Target: YdhG-like domain-containing protein, from bacteria

Target sequence: MSGLKTRPTDQKVSQFIDAVEPDQKRQDCWTMVEMMREITGSEPVMWGSSIVGFGTYTYVNTTKKPADWPITGFSPRKANLTLYVMPGFSQYDALMEKLGKHSTGVSCLYVKKLADIDLGILKELIRRSVEQMRATYPTR

Starting binder: GLERLAERLLRRLARESREIARFFARAFRAFRALELEYDAFYHAAARLQAEAGDEMDAELRRLLNAAFSTISRMVREARRRSGGRSYSR

The two are predicted to dock like this:
Amino acid sequence: MSGLKTRPTDQKVSQFIDAVEPDQKRQDCWTMVEMMREITGSEPVMWGSSIVGFGTYTYVNTTKKPADWPITGFSPRKANLTLYVMPGFSQYDALMEKLGKHSTGVSCLYVKKLADIDLGILKELIRRSVEQMRATYPTR
Amino acid sequence: GLERLAERLLRRLARESREIARFFARAFRAFRALELEYDAFYHAAARLQAEAGDEMDAELRRLLNAAFSTISRMVREARRRSGGRSYSR
């Protein structure tokens, strides 16, 4: 449904991340900012209250209207650090097997902390996902 | 890609039979419409999980993921049977 409410905001990403606890999760957030900025060439933007997004793509929603979403991004949540890999994971089985401790949703990659996973594998996964998103959708 | 191939094929078929060309144009539109519907629902599910975060029930999260994994496989199989090439996962 196109009633989903998450949109870019003017909140400063640094202020959001500086409030993240514990220190380890805050440090992981900054690691993800540097990684995703490098991969996308985009500066981070807050989407809603808790999603840090990089880049924008447009898709056609269930009411046949254009809708925007970040090409990739992350959200520090209470239980985990969530990483957004928008194509999903069905094309990346070999990378997922090498990644380390994680779980997945539709397009969500859940990790407890970055120390649990191979950051080289993660970087390649995100790079391929961004490449696929740019090939599939209008992006900016 | 498939759209460009379809356009070239339809132009060629129209020189041979207008009736056959119209049939294939309808088939290509139906196939594209199915892909667009799936993509829209994929994004609805993806955004629902993303926005709910920790508040989504773990069983619901697992069921949603399993359902879309299954649907994705079914769509891929339907595309193969309609003459398209399978894309690797």

Nothing was measured at the bench; all structures and effects on binding were computed.

## Round 1: A30S

With A30S, predicted affinity rose sharply over the starting binder. Neither alanine nor serine at this loop position held a target contact, so the effect was probably indirect. Elsewhere, binder F23 settled against target T62 and binder E51 hydrogen-bonded to the target's K5 backbone, while binder Y42 and N65 gave up contacts. This variant became the reference.

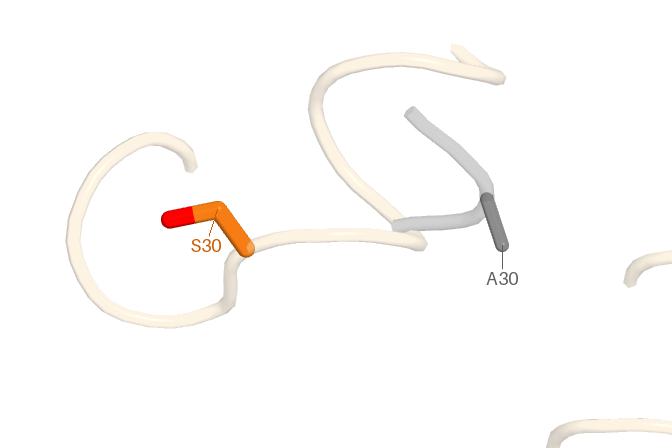
A30S, with the old binder overlaid on the new pose, the old side chain gray and the new one orange; target residues, blue in other close-ups, are too distant to appear. Only one of the repeated predictions is pictured each time, with dashes for its possible hydrogen bonds; the text counts only contacts that most of the models share.

## Round 2: A40G

The modelled interface deteriorated with A40G. The helix 3 alanine had rested against target N61 and T62, whereas glycine only grazed V60 and T62. Losing the methyl group plausibly cost both packing and helix stability.

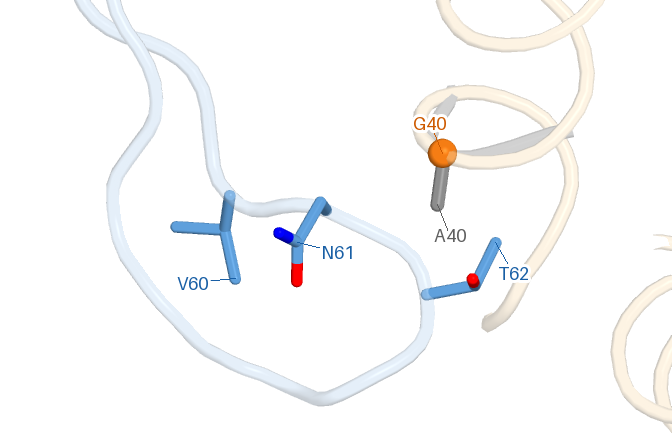
A40G beside target V60, N61 and T62.

## Round 3: R47K

The predicted effect of R47K was negative. From helix 3, arginine had packed against target L4, Y59 and W69 and hydrogen-bonded to Y59 and the T6 backbone. Lysine kept only the Y59 bond and W69 packing, suggesting that charge alone could not replace arginine's flat, hydrogen-bonding guanidinium group.

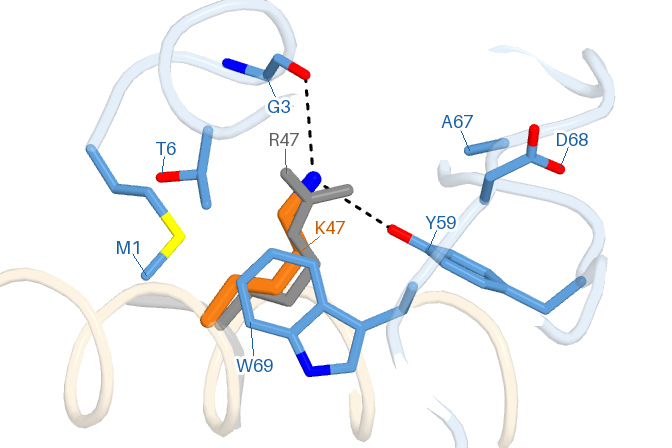
R47K among target residues including T6, Y59, D68 and W69.

## Round 4: H43V/A45I/A46M/Y87E

Computed binding went down steeply with H43V/A45I/A46M/Y87E. In helix 3, binder H43 had hydrogen-bonded to target Y57 and nestled among Y57, Y59 and Y137; valine reached only Y59. Binder I45 stayed on target V106, binder M46 traded V106 for M86 and S107, and binder loop residue E87 held no contact. Removing histidine from the tyrosine cluster was a likely cost, though no swap was tested alone.

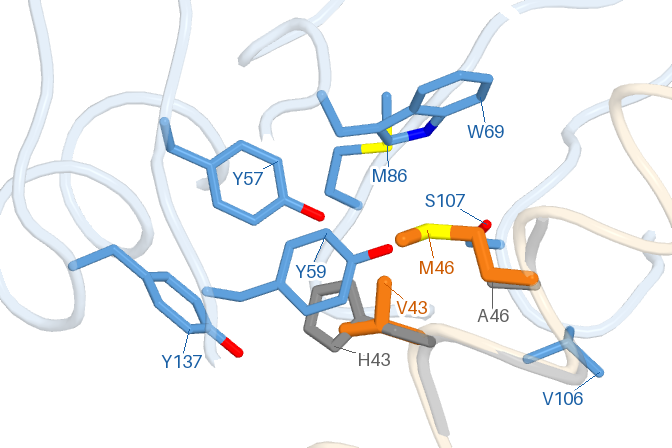
H43V and A46M with target Y57, Y59, M86, V106, S107 and Y137.

## Round 5: F68H

F68H was expected to make a stronger binder. Both rings leaned on target V106 from helix 4, so the local contact did not explain the gain. Farther away, binder E19 gained a hydrogen bond to the target's T62 backbone and binder R22 packed against T62 and T63, perhaps outweighing lost packing on target L4. The reference now carried A30S/F68H.

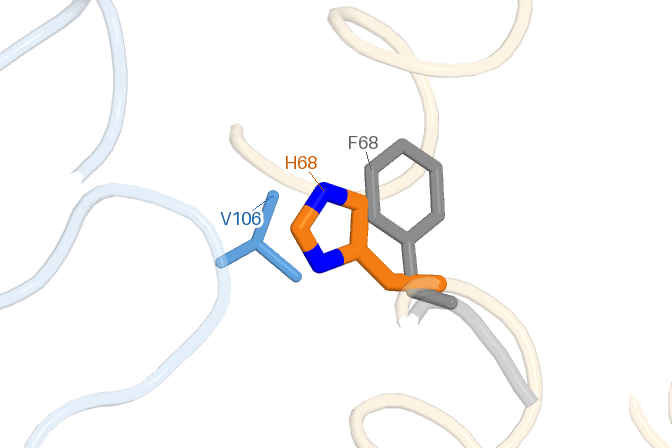
F68H next to target V106.

## Round 6: E51K

Predicted affinity fell sharply with E51K. The helix 3 glutamate had hydrogen-bonded to target T6 and lain against T6 and W69, while lysine merely brushed R77. Lysine's ammonium group cannot accept a hydrogen bond, and its charge probably sat poorly near the target arginine.

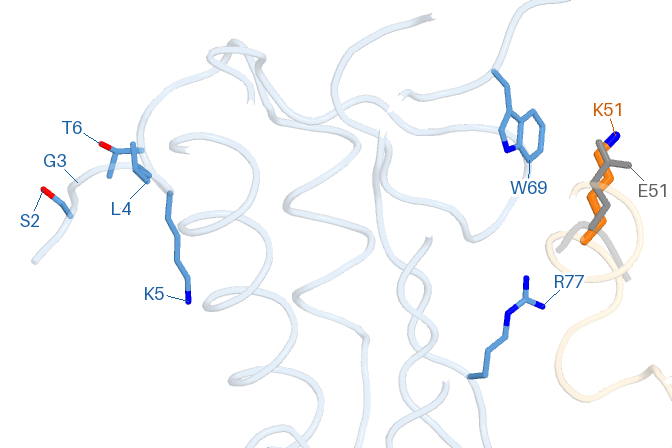
E51K near target L4, T6, W69 and R77.

## Round 7: A40I

A40I had a negative predicted effect. Isoleucine kept alanine's contacts with target N61 and T62 and added V60 and K64, but binder E19 and R22 lost contacts with T62. Together with the glycine result, this suggested a snug site sized for a methyl group.

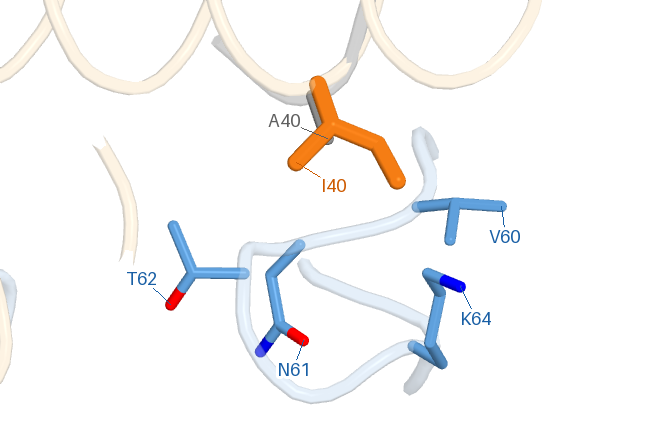
A40I with target V60, N61, T62 and K64.

## Round 8: E51T/G53Q/D54W/L64Y

The modelled interface deteriorated badly under E51T/G53Q/D54W/L64Y, and the binder shifted on the target. Binder T51 lost glutamate's hold on target T6 and W69. In the following loop, W54 gave up aspartate's packing on target R77 and K78 and its bond to the K78 backbone. Binder Q53 and Y64 had no lasting contacts. Removing acidic side chains near a basic patch may have hurt, but the swaps' contributions could not be separated here.

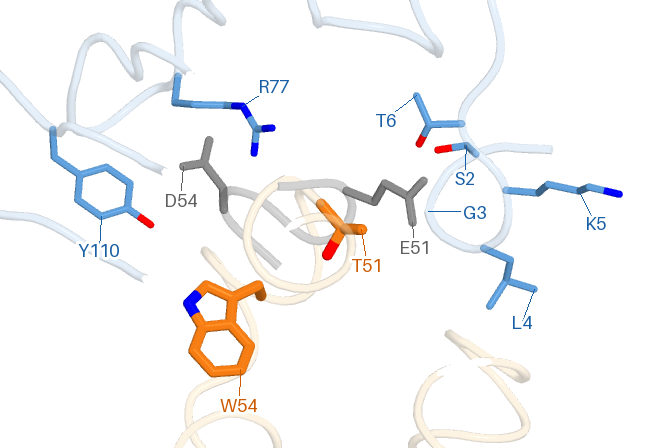
E51T and D54W with target residues including T6, R77 and Y110.

## Round 9: A50D/N65T/H68I/S88E

A50D/N65T/H68I/S88E was expected to be a weaker binder. In helix 3, D50 kept alanine's packing on target Y84 and its main-chain bond to R77, and also met W69. Binder T65 and I68 lay against target G105 and V106, respectively, while the backbone bond from binder position 88 moved from target S90 to Q91. Placing a carboxylate among aromatic rings may have been costly, though that swap was never isolated.

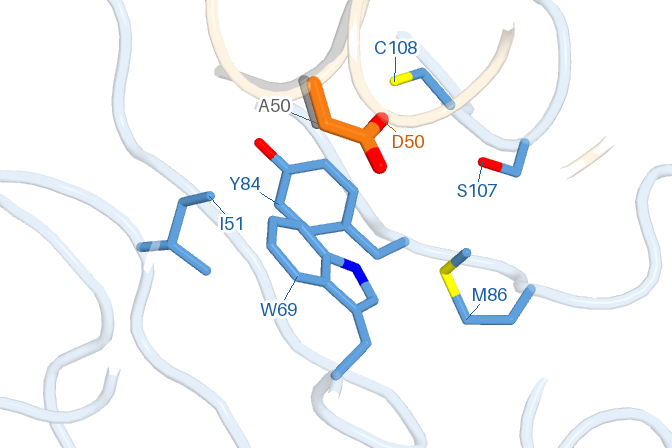
A50D among target I51, W69, Y84, M86, S107 and C108.

## Round 10: R47Q

R47Q sent computed binding far down. Glutamine preserved the hydrogen bond to target Y59 and the packing on Y59 and W69, but lost arginine's bonds to the T6 and D68 backbones. Lysine had also missed the target backbone, so arginine's combination of reach and multiple donors appeared to matter.

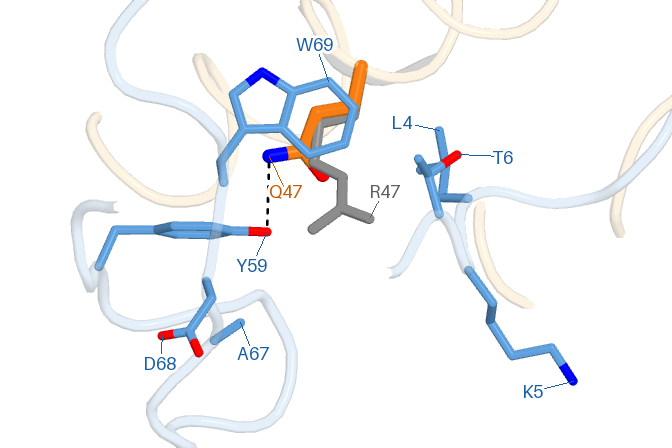
R47Q beside target T6, Y59, D68 and W69.

## Round 11: R26K/D39P/A40L/Y42L

The predicted effect of R26K/D39P/A40L/Y42L was strongly negative. Binder K26, in helix 2, lost arginine's bond to the target's T62 backbone. In helix 3, P39 lost the bond to target Y137, L42 lost those to the M86 and G88 backbones, and L40 exchanged target N61 for Y59. Missing hydrogen bonds, extra bulk and a proline within a helix could each have contributed.

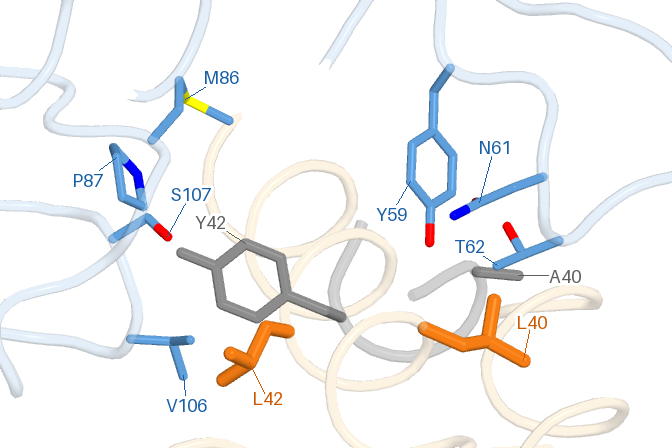
Y42L and A40L near target Y59, N61, T62, M86 and V106.

## Round 12: Y42R

Predicted affinity fell with Y42R. Tyrosine had bonded to the target's M86 and G88 backbones and rested on V106. Arginine kept the M86 bond and added one to Y137, but let go of G88 and V106. Binder E19, R22 and D54 also lost contacts, so the cost may not have been purely local.

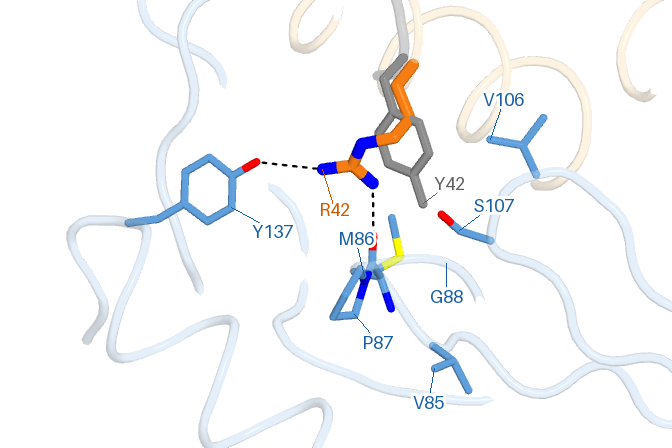
Y42R with target M86, G88, V106 and Y137.

## Round 13: L64H

L64H was expected to give a much weaker binder. Leucine and histidine both only skimmed target V106 from helix 4, so direct contacts explained little, although binder E19 came away from target T62. The leucine may have supported the binder's own helix packing.

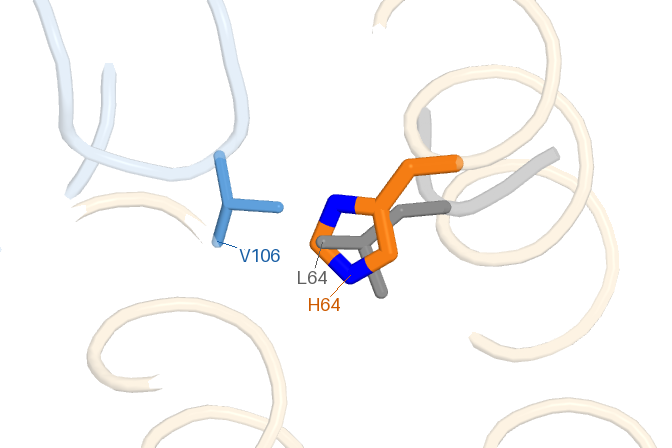
L64H beside target V106.

## Round 14: L64Y

With L64Y alone, the modelled interface deteriorated severely. Tyrosine likewise made only glancing contact with target V106, and binder E19 again left target T62. Both ring substitutions were consistent with a structural need for an aliphatic side chain, and this swap could have accounted for some of the loss in round 8.

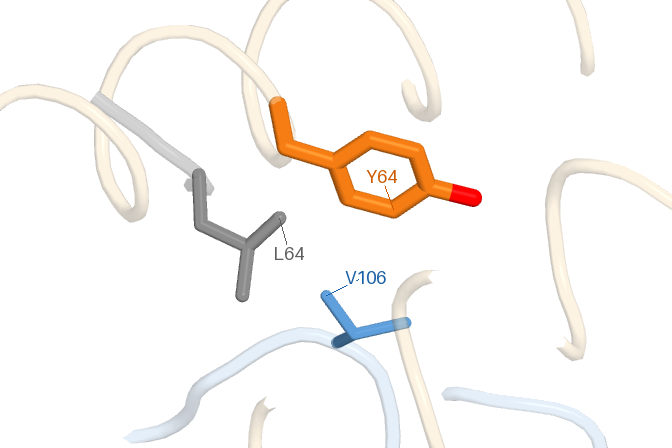
L64Y beside target V106.

## Round 15: F31P/L36I/Y42K/S86L

Computed binding went up with F31P/L36I/Y42K/S86L. Binder P31, at the start of helix 3, and loop residue L86 made no stable target contact, and I36 only brushed target K64. Binder K42 surrendered tyrosine's hydrogen bonds for light contact with target M86, P87, V106 and Y137. The contacts did not explain the gain, and no single swap could be credited, although proline often suits a helix's first turn. All four joined the reference.

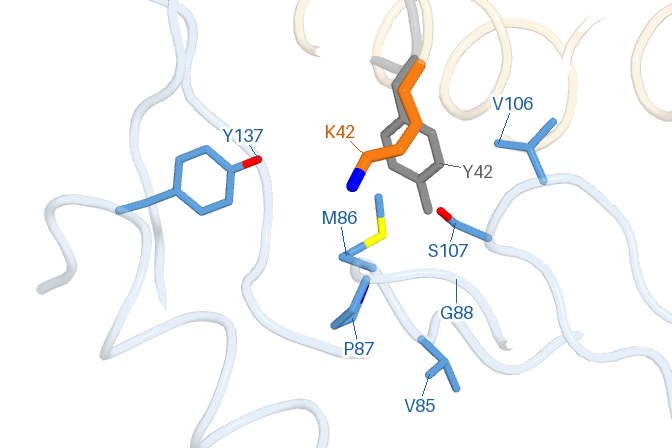
Y42K near target M86, P87, G88, V106 and Y137.

## Round 16: A52W

For A52W, the predicted effect was negative. The helix 3 alanine had no regular target partner, while tryptophan reached target M1. Chain ends are often mobile, so this contact may have offered too little to offset the bulky ring.

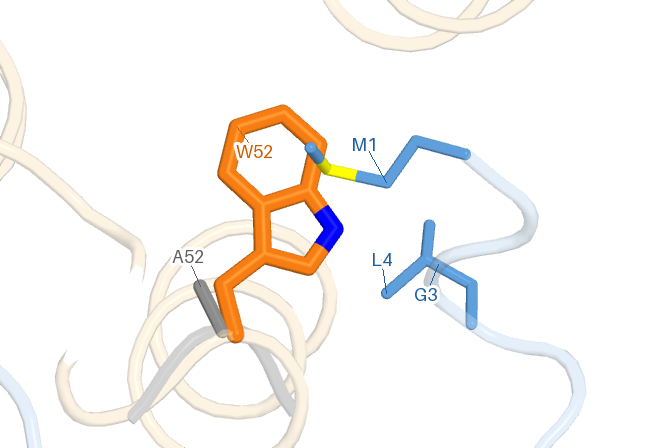
A52W with target M1, G3 and L4.

## Round 17: A45L

Predicted affinity fell when A45L was introduced into helix 3. Leucine packed against target V106, which alanine had scarcely reached, but binder E19 lost its hydrogen bonds to target T62. The larger side chain may have disturbed the fit elsewhere.

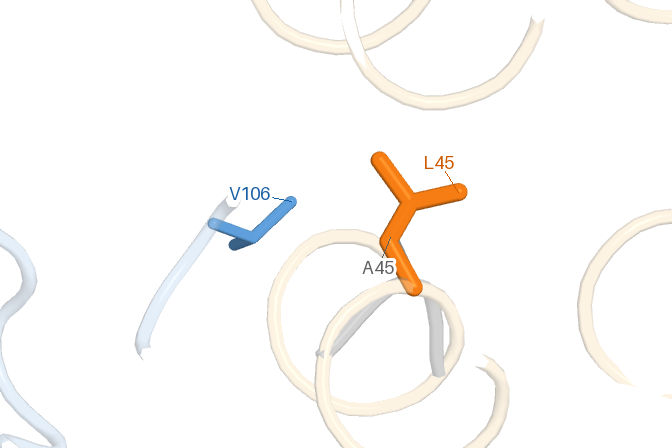
A45L next to target V106.

## Round 18: E37M

E37M made the modelled interface deteriorate greatly. The helix 3 glutamate had formed a salt bridge with target K64, whereas neutral methionine found no lasting partner. Losing the charge pair was the likeliest cause, alongside binder E19's departure from target T62.

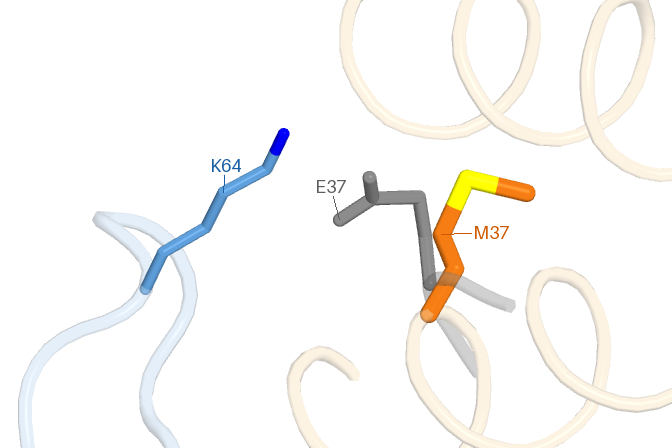
E37M near target K64.

## Round 19: R26Q

Computed binding went down markedly with R26Q. Arginine had reached from helix 2 to bond with the target's T62 backbone, despite the nearby positive charge of target K64. Glutamine held no contact, and binder E19 also lost T62. Lysine had missed the same bond in round 11, suggesting that it depended on arginine's length and geometry.

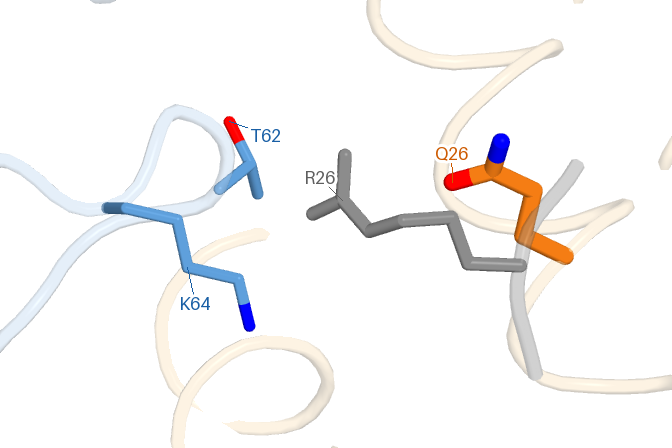
R26Q with target T62 and K64.

## Overall best and design advice

The round 15 variant, carrying A30S/F31P/L36I/Y42K/F68H/S86L, ranked highest and was expected to be a much stronger binder than the start.

Its sequence: GLERLAERLLRRLARESREIARFFARAFRSPRALEIEYDAFKHAAARLQAEAGDEMDAELRRLLNAAHSTISRMVREARRRSGGRLYSR

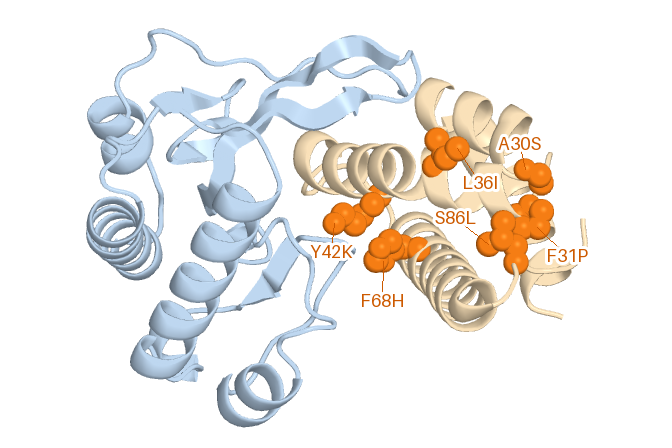
The whole final complex, with the target pale blue, the binder pale orange and side chains that differ from the start as orange spheres.

The predictions favored keeping the contacts along binder helix 3: arginine at 47 for target Y59, W69 and the T6 backbone, glutamate at 51 for target T6, and glutamate at 37 opposite target K64. Binder position 40 did best with alanine. Histidine at 43 among the target's tyrosines, alanine at 50 and aspartates at 39 and 54 also appeared useful, though they were changed only in combinations.

On the binder's other helices, the predictions favored arginine at 26 for the target's T62 loop, which binder E19 and R22 also engaged, histidine at 68 against target V106, and leucine at 64 despite its minimal contact. Serine at 30 helped from outside the interface.

The changes to avoid, by these predictions, were added bulk at binder positions 40, 45 and 52, polar rings at 64, loss of the negative charge at 37 or 51, and shorter substitutes for the arginines at 26 and 47.